Target: quinol monooxygenase from Vibrio.

Target sequence: MIHLTATFHAQPGKEQELKEVLTRALEPTRNEEGCVRYQLFQDKDNACHFVFQEQFKDQQAFELHGKTEHFALLISQIDNLLECEPKLVFFDEL

Starting antibody Fv, numbered sequentially along each chain: VH: QITLKESGPTLVKPTQTLTLTCTVSGFLQGLYELHWIRQPPGKALEWLGVIENQDKKSYNAAFMSRLTITKDNSKNQVVLTMNNMDPVDTATYYCARSDIYFKYLDYWGQGTLVTVSS VL: DIQMTQSPSSLSASVGDRVTITCKASQDISEYLAWYQQKPGKAPKLLIYDATTRHTGVPDRFSGSGYGTDFTFTISSLQPEDIATYFCQQSSSYPYTFGQGTKLEIK

The predicted pose of the binder on its target:
């Protein structure tokens, strides 16, 4: 199991556009055979702050996710919407 | 357009500290890891270390005692610091990236030759 | 550390020849092997990753095979522009380690 979160911060005024772009990645990613969990959350106190909670079956499934057309599209659409670099954190499940 | 560019001194005296900067652009750096690799003249490439997402660092044990890699995301820069330089450290120094999803070095900087001599 | 033993160290071949270079890992690295081309005075260029997959824009004449410890890089029909040093690299574990390289020359 590969467990991670991915954090994105929208530029002020671009939070609605970022929300729409990130939301469009949900169904295609959930349809990947190796995707176990793919959830998007928006911070209640900061509308510019978004977090994915992601889980993939194994390292190969995680690598295949990075090769998908829908992931490439997501990356191309967010580059000019972000306040800072996205942050990915990997976890061990306790 | 993806770019990585090494900059710093080309001549260093023995015992001095080398500082090299890799300036990057054209990619979301949070999705990539930045590596330093060197190539002594006429010899094989040597991996020095990596700075990963969340600023986790891994160093080659052979250089670990004198090597530091740091990252300045506000400047799109990764910095290599190597203490106590010796003539055997004469090499071309490269920065390169790997995707957090894949384990290969897909883009390399042009490299900078560092000569260590009196 | 995982040692990468590459052979031959140098090779001369004619245009149109099939060229084969081998790389052996000191322990199982699964498919985590890359092949690079390096021309004199230039940075390495990624050709093959995950042992068999061509990087974007790499011509079909370049191919890779193998799994575990024994890997092969092939140029099916050598071209004049393929003069370079070729080397393998394992990415199974840190430190990443490289083969010594194969210097390829045209007869």
């Amino acid at each position: 199991m590969i467990h991670l979160t991915a954090t994105f911060h929208a530029q002020p005024g671009k939070e609605q556009e970022l929300k729409e772009v990130l939301t469009r990645a949900l169904e295609p990613t959930r349809n990947e055979e190796g995707c176990v969990r793919y959830q998007l959350f928006q911070d209640k106190d900061n509308a510019c702050h978004f977090v994915f909670q992601e889980q993939f079956k194994d390292q190969q499934a995680f690598e295949l996710h990075g090769k998908t057309e829908h992931f490439a599209l997501l990356i191309s659409q967010i580059d000019n919407l972000l306040e800072c670099e996205p942050k990915l954190v990997f976890f061990d499940e306790l | 357009q993806i770019t990585l560019k090494e900059s710093g001194p080309t001549l260093v005296k023995p015992t001095q500290t080398l500082t090299l900067t890799c300036t990057v652009s054209g990619f979301l750096q949070g999705l990539y890891e930045l590596h330093w690799i060197r190539q002594p003249p006429g010899k094989a490439l040597e991996w020095l270390g990596v700075i990963e997402n969340q600023d986790k660092k891994s160093y080659n044990a052979a250089f670990m005692s004198r090597l530091t890699i740091t990252k300045d995301n506000s400047k799109n820069q990764v910095v290599l610091t190597m203490n106590n330089m010796d003539p055997v450290d004469t090499a071309t120094y490269y920065c390169a990236r790997s995707d957090i999803y894949f384990k290969y070095l897909d883009y390399w900087g042009q490299g900078t030759l560092v000569t260590v001599s009196s | 550390d995982i040692q990468m033993t590459q052979s031959p160290s140098s090779l001369s071949a004619s245009v149109g020849d099939r060229v084969t270079i081998t790389c052996k890992a000191s322990q199982d690295i699964s498919e985590y092997l890359a092949w690079y081309q390096q021309k004199p005075g230039k940075a390495p260029k990624l050709l093959i990753y995950d042992a068999t997959t061509r990087h974007t824009g790499v011509p079909d004449r370049f191919s890779g095979s193998g799994y575990g410890t024994d890997f092969t890089f092939t140029i099916s029909s050598l071209q004049p522009e393929d003069i370079a040093t070729y080397f393998c690299q394992q990415s199974s574990s840190y430190p990443y380690t490289f083969g010594q390289g194969t210097k390829l020359e045209i007869k």

All structures and binding outcomes here are computed predictions, not measurements.

## Mutant 1

Here's what H:L31I, H:Y101A and L:Y32F do to this binder: they lower its predicted affinity. (H: and L: mark the binder's heavy and light chains; target residues have no prefix.) The mutations reshape an aliphatic side chain in CDR-H1, remove a ring from CDR-H3 and remove a hydroxyl from CDR-L1. Neither design can be placed reliably on the target, so contacts cannot explain the decline. The starting design remains the baseline.

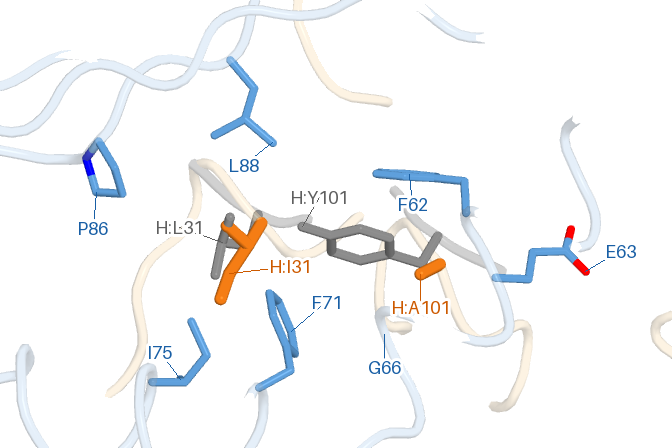
H:Y101A and H:L31I, with old side chains in gray, new ones in orange, and target residues including F62, F71, I75 and L88 in blue. Dashes in these pictures mark polar contacts in a single prediction; the description keeps to bonds found in a majority of the models.

## Mutant 2

With H:G30S, H:Q54N and H:F102Y, the binder is predicted to hold the target about as tightly as the baseline does. CDR-H1 and CDR-H3 each gain a hydroxyl, and an amide side chain in CDR-H2 shortens. There is still no dependable binding geometry to interpret, and the baseline stays.

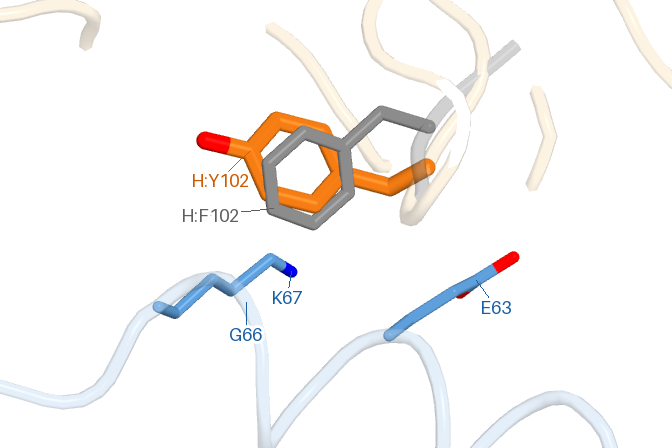
H:F102Y beside target residues E63, G66 and K67.

## Mutant 3

One mutation is made, H:G30S, and the predicted outcome for binding is an improvement. The binder now settles into a defined position. In CDR-H1, H:S30 hydrogen-bonds to E85 through both backbone and side chain, and it also hydrogen-bonds to the backbone of P86 and rests against that residue.

Serine probably anchors this target loop with a hydroxyl that glycine lacks, and may also restrain CDR-H1. The same mutation brings no gain in mutant 2, suggesting that one or both of its companions there offset it. H:G30S enters the baseline.

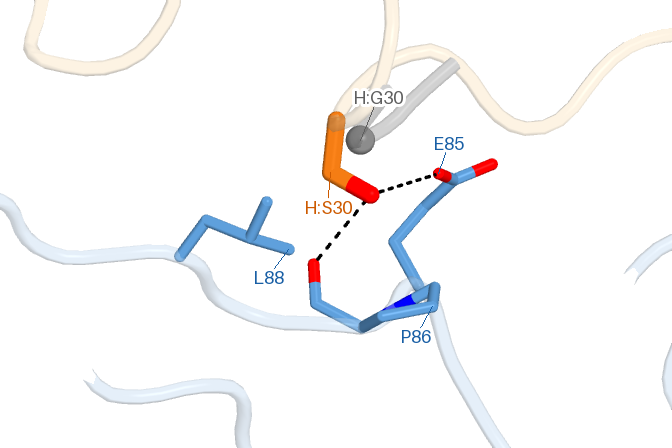
H:G30S with target residues E85, P86 and L88.

## Mutant 4

Together, H:L31F, L:E31D and L:L33F raise predicted affinity. H:L31 lies against I75 and L88; phenylalanine keeps both and also reaches F71 and P86. The larger ring appears to fill more of the hydrophobic surface between a target helix and strand.

Neither CDR-L1 position makes a lasting target contact before or after. That makes H:L31F the likeliest contributor, though it is not tested alone. All three mutations carry forward.

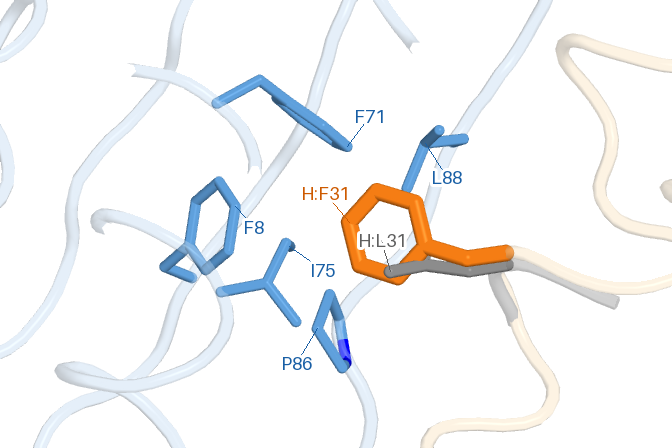
H:L31F among target residues F8, F71, I75, P86 and L88.

## Mutant 5

With H:N53I, H:D99S and H:F102D, the binder is expected to bind more tightly. In CDR-H2, H:N53 hydrogen-bonds to the backbone of L88; isoleucine trades that bond for nonpolar contact with L88 and F90, which plausibly suits this hydrophobic strand.

In CDR-H3, H:99 has no steady partner as either residue, while H:102 goes from lying against G66 and K67 to just grazing K67. H:L28 also loses contact with P86. The gain cannot be assigned to one mutation, and all three join the baseline.

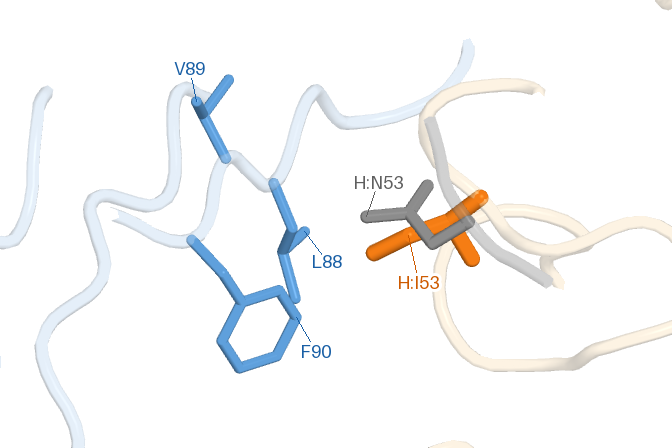
H:N53I next to target residues L88, V89 and F90.

## Mutant 6

The mutations are H:Y101W, L:Y49N and L:D50Y, and the computed outcome is a decline in binding. H:Y101 sits against the helical residues F62, H65, G66 and F71, and tryptophan loses H65. In CDR-L2, the salt bridge from L:D50 to K67 becomes simple packing, and framework position L:49 loses its faint contact with that lysine.

Elsewhere, H:F31 exchanges F71 for I78, and H:L28 regains P86. The lost charge pair and the bulkier ring are both plausible costs. The baseline stays.

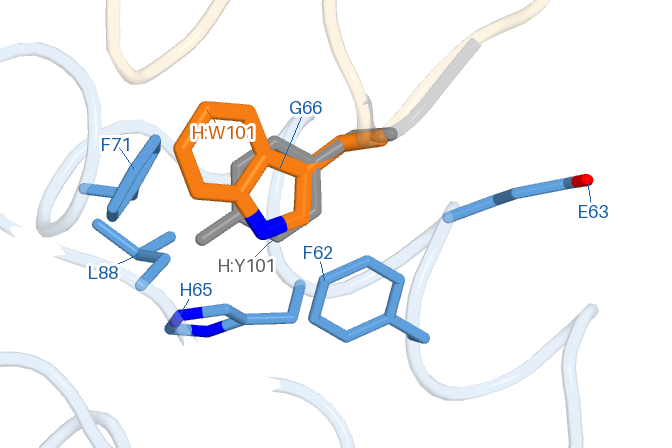
H:Y101W with target residues including F62, H65, G66 and F71.

## Mutant 7

Here's what H:S30M does: it sharply lowers predicted affinity. The backbone hydrogen bond to E85 survives, but the side-chain bonds to E85 and the P86 backbone disappear. Methionine instead stretches along P86, K87 and L88, and H:L28 picks up P86. Extra packing seems a poor substitute for a small, well-placed hydroxyl at this loop. The baseline keeps H:S30.

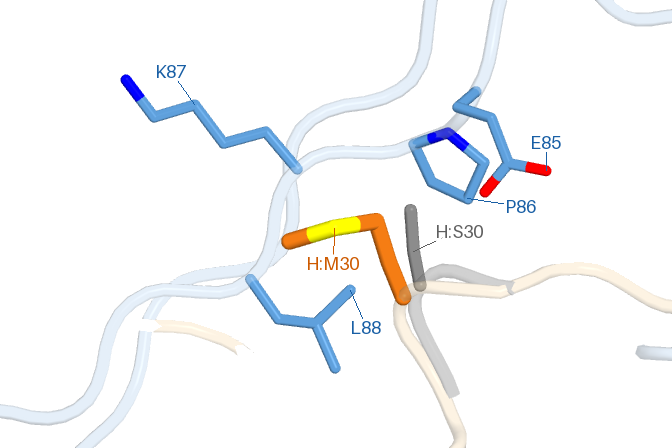
H:S30M alongside target residues E85, P86, K87 and L88.

## Mutant 8

Carrying H:I53S, H:Y101F and H:D102E, the binder is predicted to bind more loosely. Serine at H:53 gives up the contacts with L88 and F90. H:F101 keeps the same partners as tyrosine, and the longer H:E102 makes fuller contact with K67. Lost hydrophobic packing on the strand is the most visible cost, although the missing tyrosine hydroxyl could also matter. None of the mutations is kept.

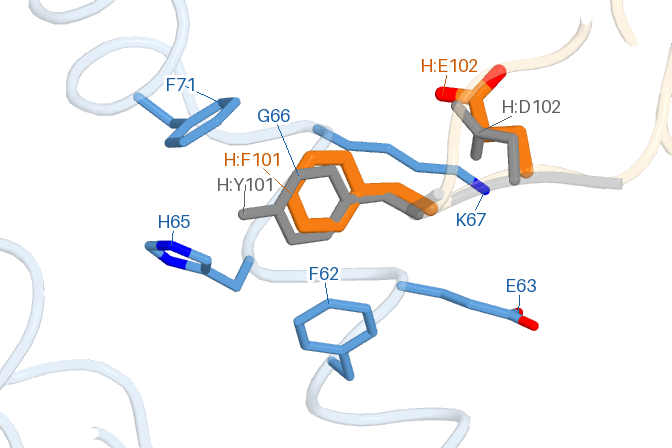
H:Y101F and H:D102E near target residues F62, H65, G66, K67 and F71.

## Mutant 9

A charge is reversed with L:D50K, and modelled binding declines. Aspartate forms a salt bridge with K67, whereas lysine pairs with E63 on the same helix. H:F31 also loses contact with P86. The two salt bridges do not appear interchangeable, perhaps because the new one puts a positive charge near K67. The baseline keeps L:D50.

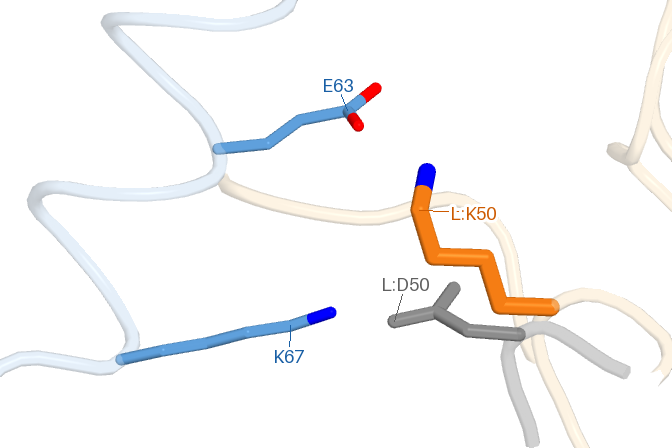
L:D50K with target residues E63 and K67.

## Mutant 10

H:D55G leaves predicted affinity about unchanged. This CDR-H2 position has no persistent contact with the target as either aspartate or glycine, so removing the carboxylate apparently costs the interface little and adds nothing. The mutation is not carried forward.

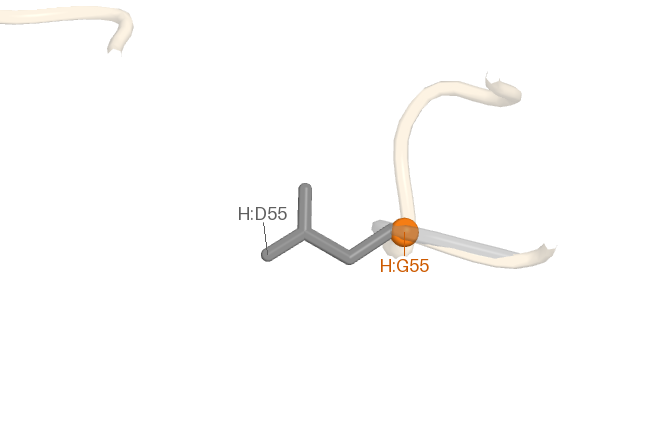
H:D55G, with no target residue close enough to be drawn.

## Mutant 11

With H:Q54N, H:S99A and H:Y101F, the binder is expected to hold the target more loosely. H:Q54 rests against V89 and hydrogen-bonds to the backbone of F90. Asparagine, one methylene shorter, does neither, and neighbouring H:I53 loses F90 too.

H:99 still has no steady partner, and H:F101 loses H65 in this combination. Reduced reach toward the strand is a reasonable explanation, but it cannot be separated from the CDR-H3 changes. The baseline stays.

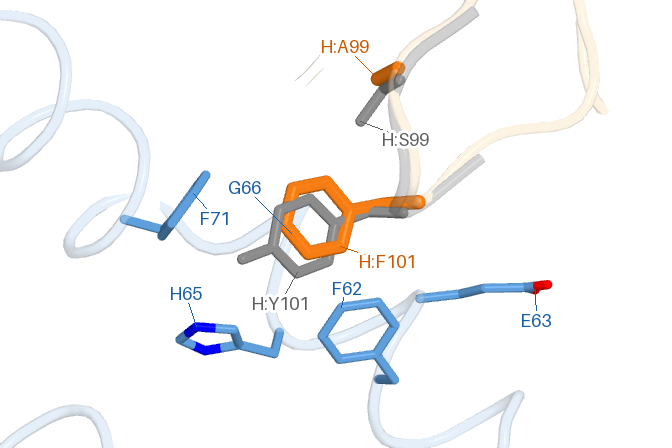
H:Y101F and H:S99A with target residues F62, E63, H65, G66 and F71.

## Mutant 12

The mutation is L:H55Q, and the predicted outcome is essentially no change in binding. Neither histidine nor glutamine engages the target consistently from this CDR-L2 position, which fits a site outside the working interface. The baseline keeps L:H55.

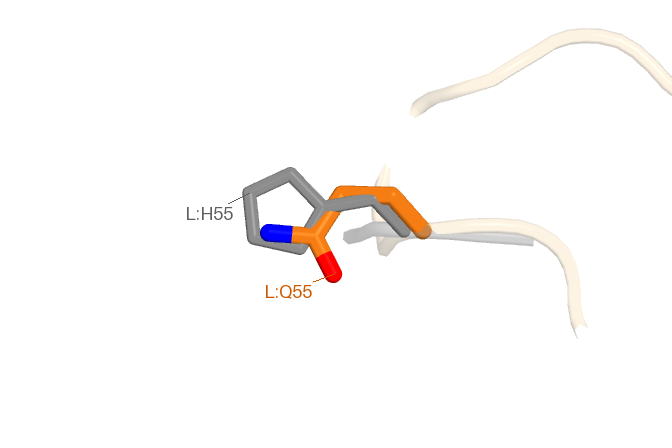
L:H55Q, with no target residue near enough to show.

## Mutant 13

Here's what H:Q29H, H:Q54L and H:I100L do: they greatly lower computed affinity. Leucine at H:54 still touches V89, but its side chain cannot hydrogen-bond to the F90 backbone. H:H29 keeps the backbone bond to E85 and adds packing there, H:L100 reaches F90 as well as F62, and H:D102 gains a salt bridge with K67.

These additions do not rescue the mutant. As in mutant 11, the lost glutamine hydrogen bond is a suspect, though neither mutant isolates it. The baseline is unchanged.

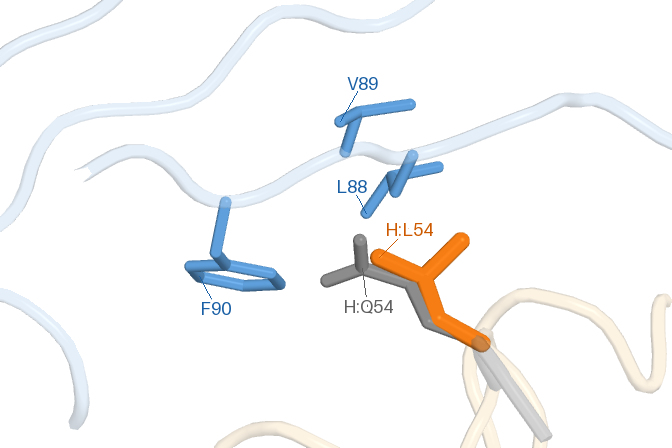
H:Q54L beside target residues L88, V89 and F90.

## Mutant 14

Given H:F31Y, H:Y101S and L:Y49N, the binder is predicted to bind far more loosely. In the current baseline, H:F31 touches F8 as well as F71, I75, P86 and L88. Tyrosine loses F8 and brings a hydroxyl into nonpolar surroundings. H:S101 hydrogen-bonds to the G66 backbone and contacts G66 and K67, but gives up F62, H65 and F71. L:49 no longer brushes K67.

Although H:L28 gains P86, H:I53 loses L88, and H:Q54 loses both V89 and its bond to F90. Altering both aromatic positions may unsettle the wider interface. None of the mutations is kept.

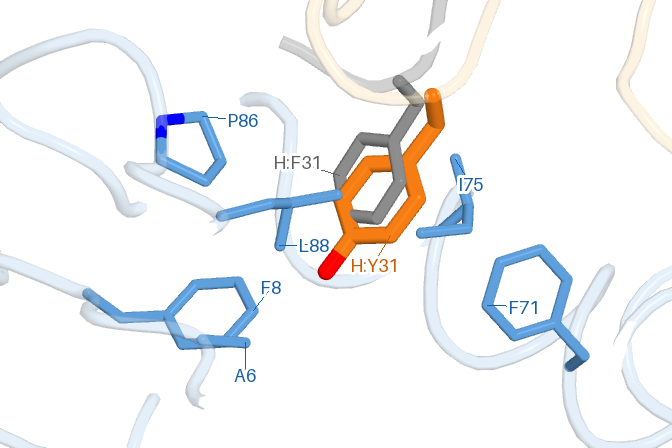
H:F31Y among target residues A6, F8, F71, I75, P86 and L88.

## Mutant 15

One change is made, H:D102S, and predicted binding stays about the same. Aspartate only skims K67, and serine has no steady contact. A negative charge here therefore seems dispensable, unlike the one at L:50 that pairs with the same lysine. The baseline keeps H:D102.

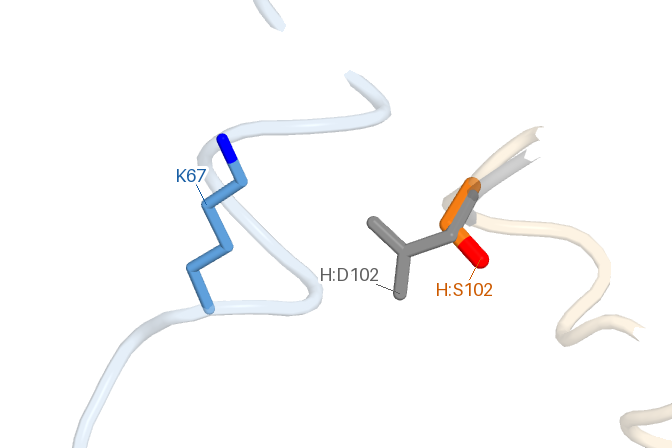
H:D102S with target residue K67.

## Mutant 16

Together, H:I53L, H:I100M and L:Y32A lower predicted affinity by a large margin. H:L53 retains L88 and F90. Methionine at H:100 leaves F62 for those same strand residues, L:A32 loses the tyrosine's marginal contacts with Q59 and E63, and H:D102 makes fuller contact with K67.

Losing F62 or crowding H:53 might contribute, but the contacts do not clearly explain so large a drop. The baseline stays.

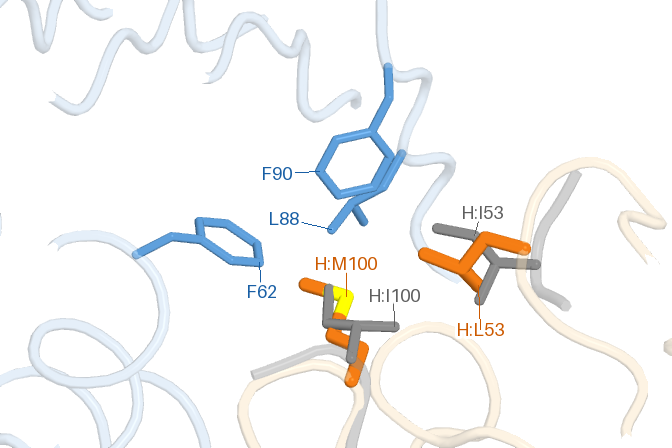
H:I100M and H:I53L with target residues F62, L88 and F90.

## Final design

The best design is mutant 5, which carries H:G30S, H:L31F, H:N53I, H:D99S, H:F102D, L:E31D and L:L33F. It is predicted to bind far better than the start, with moderate confidence in the modelled interface.

Final sequence: VH: QITLKESGPTLVKPTQTLTLTCTVSGFLQSFYELHWIRQPPGKALEWLGVIEIQDKKSYNAAFMSRLTITKDNSKNQVVLTMNNMDPVDTATYYCARSSIYDKYLDYWGQGTLVTVSS VL: DIQMTQSPSSLSASVGDRVTITCKASQDISDYFAWYQQKPGKAPKLLIYDATTRHTGVPDRFSGSGYGTDFTFTISSLQPEDIATYFCQQSSSYPYTFGQGTKLEIK

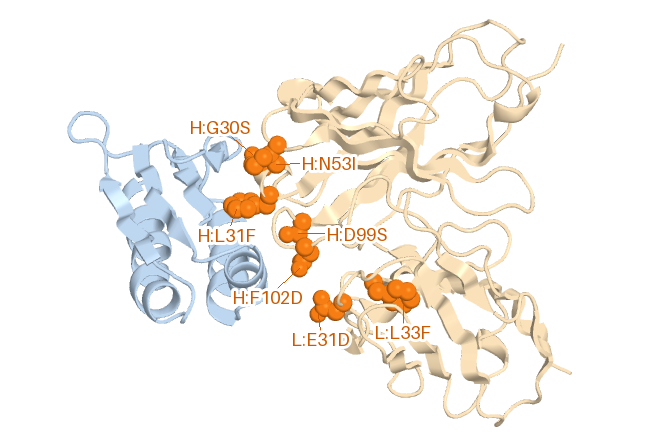
The whole final complex, with the target in pale blue, the binder in pale orange and side chains that differ from the start as orange spheres.

## What this target wants

At the E85–P86 loop, the predictions favor a small hydrogen-bonding side chain. Serine at H:30 outperforms both glycine and methionine as a single change, and the H:Q29 backbone adds a bond to E85. They also favor an acid at L:50 to pair with K67.

The remaining preferences are inferred from combined mutations. Phenylalanine at H:31 suits the hydrophobic patch of F8, F71, I75, P86 and L88, with H:L28 nearby on I78. Along the L88–F90 strand, the predictions favor nonpolar isoleucine at H:53 and glutamine at H:54, whose amide reaches the F90 backbone. On the helical surface, they favor H:I100 against F62 and the H:Y101 ring across F62, H65, G66 and F71.

The predictions argue against a long nonpolar residue at H:30 or a positive charge at L:50. More tentatively, they disfavor shrinking H:53 or H:101, shortening H:54 or removing its amide, and adding a hydroxyl to H:F31. The single mutations tried at H:55, H:102 and L:55 make little difference. Avoid trading the hydrogen bonds of H:S30 or H:Q54 for extra packing, since both mutants that do so have much lower predicted affinity.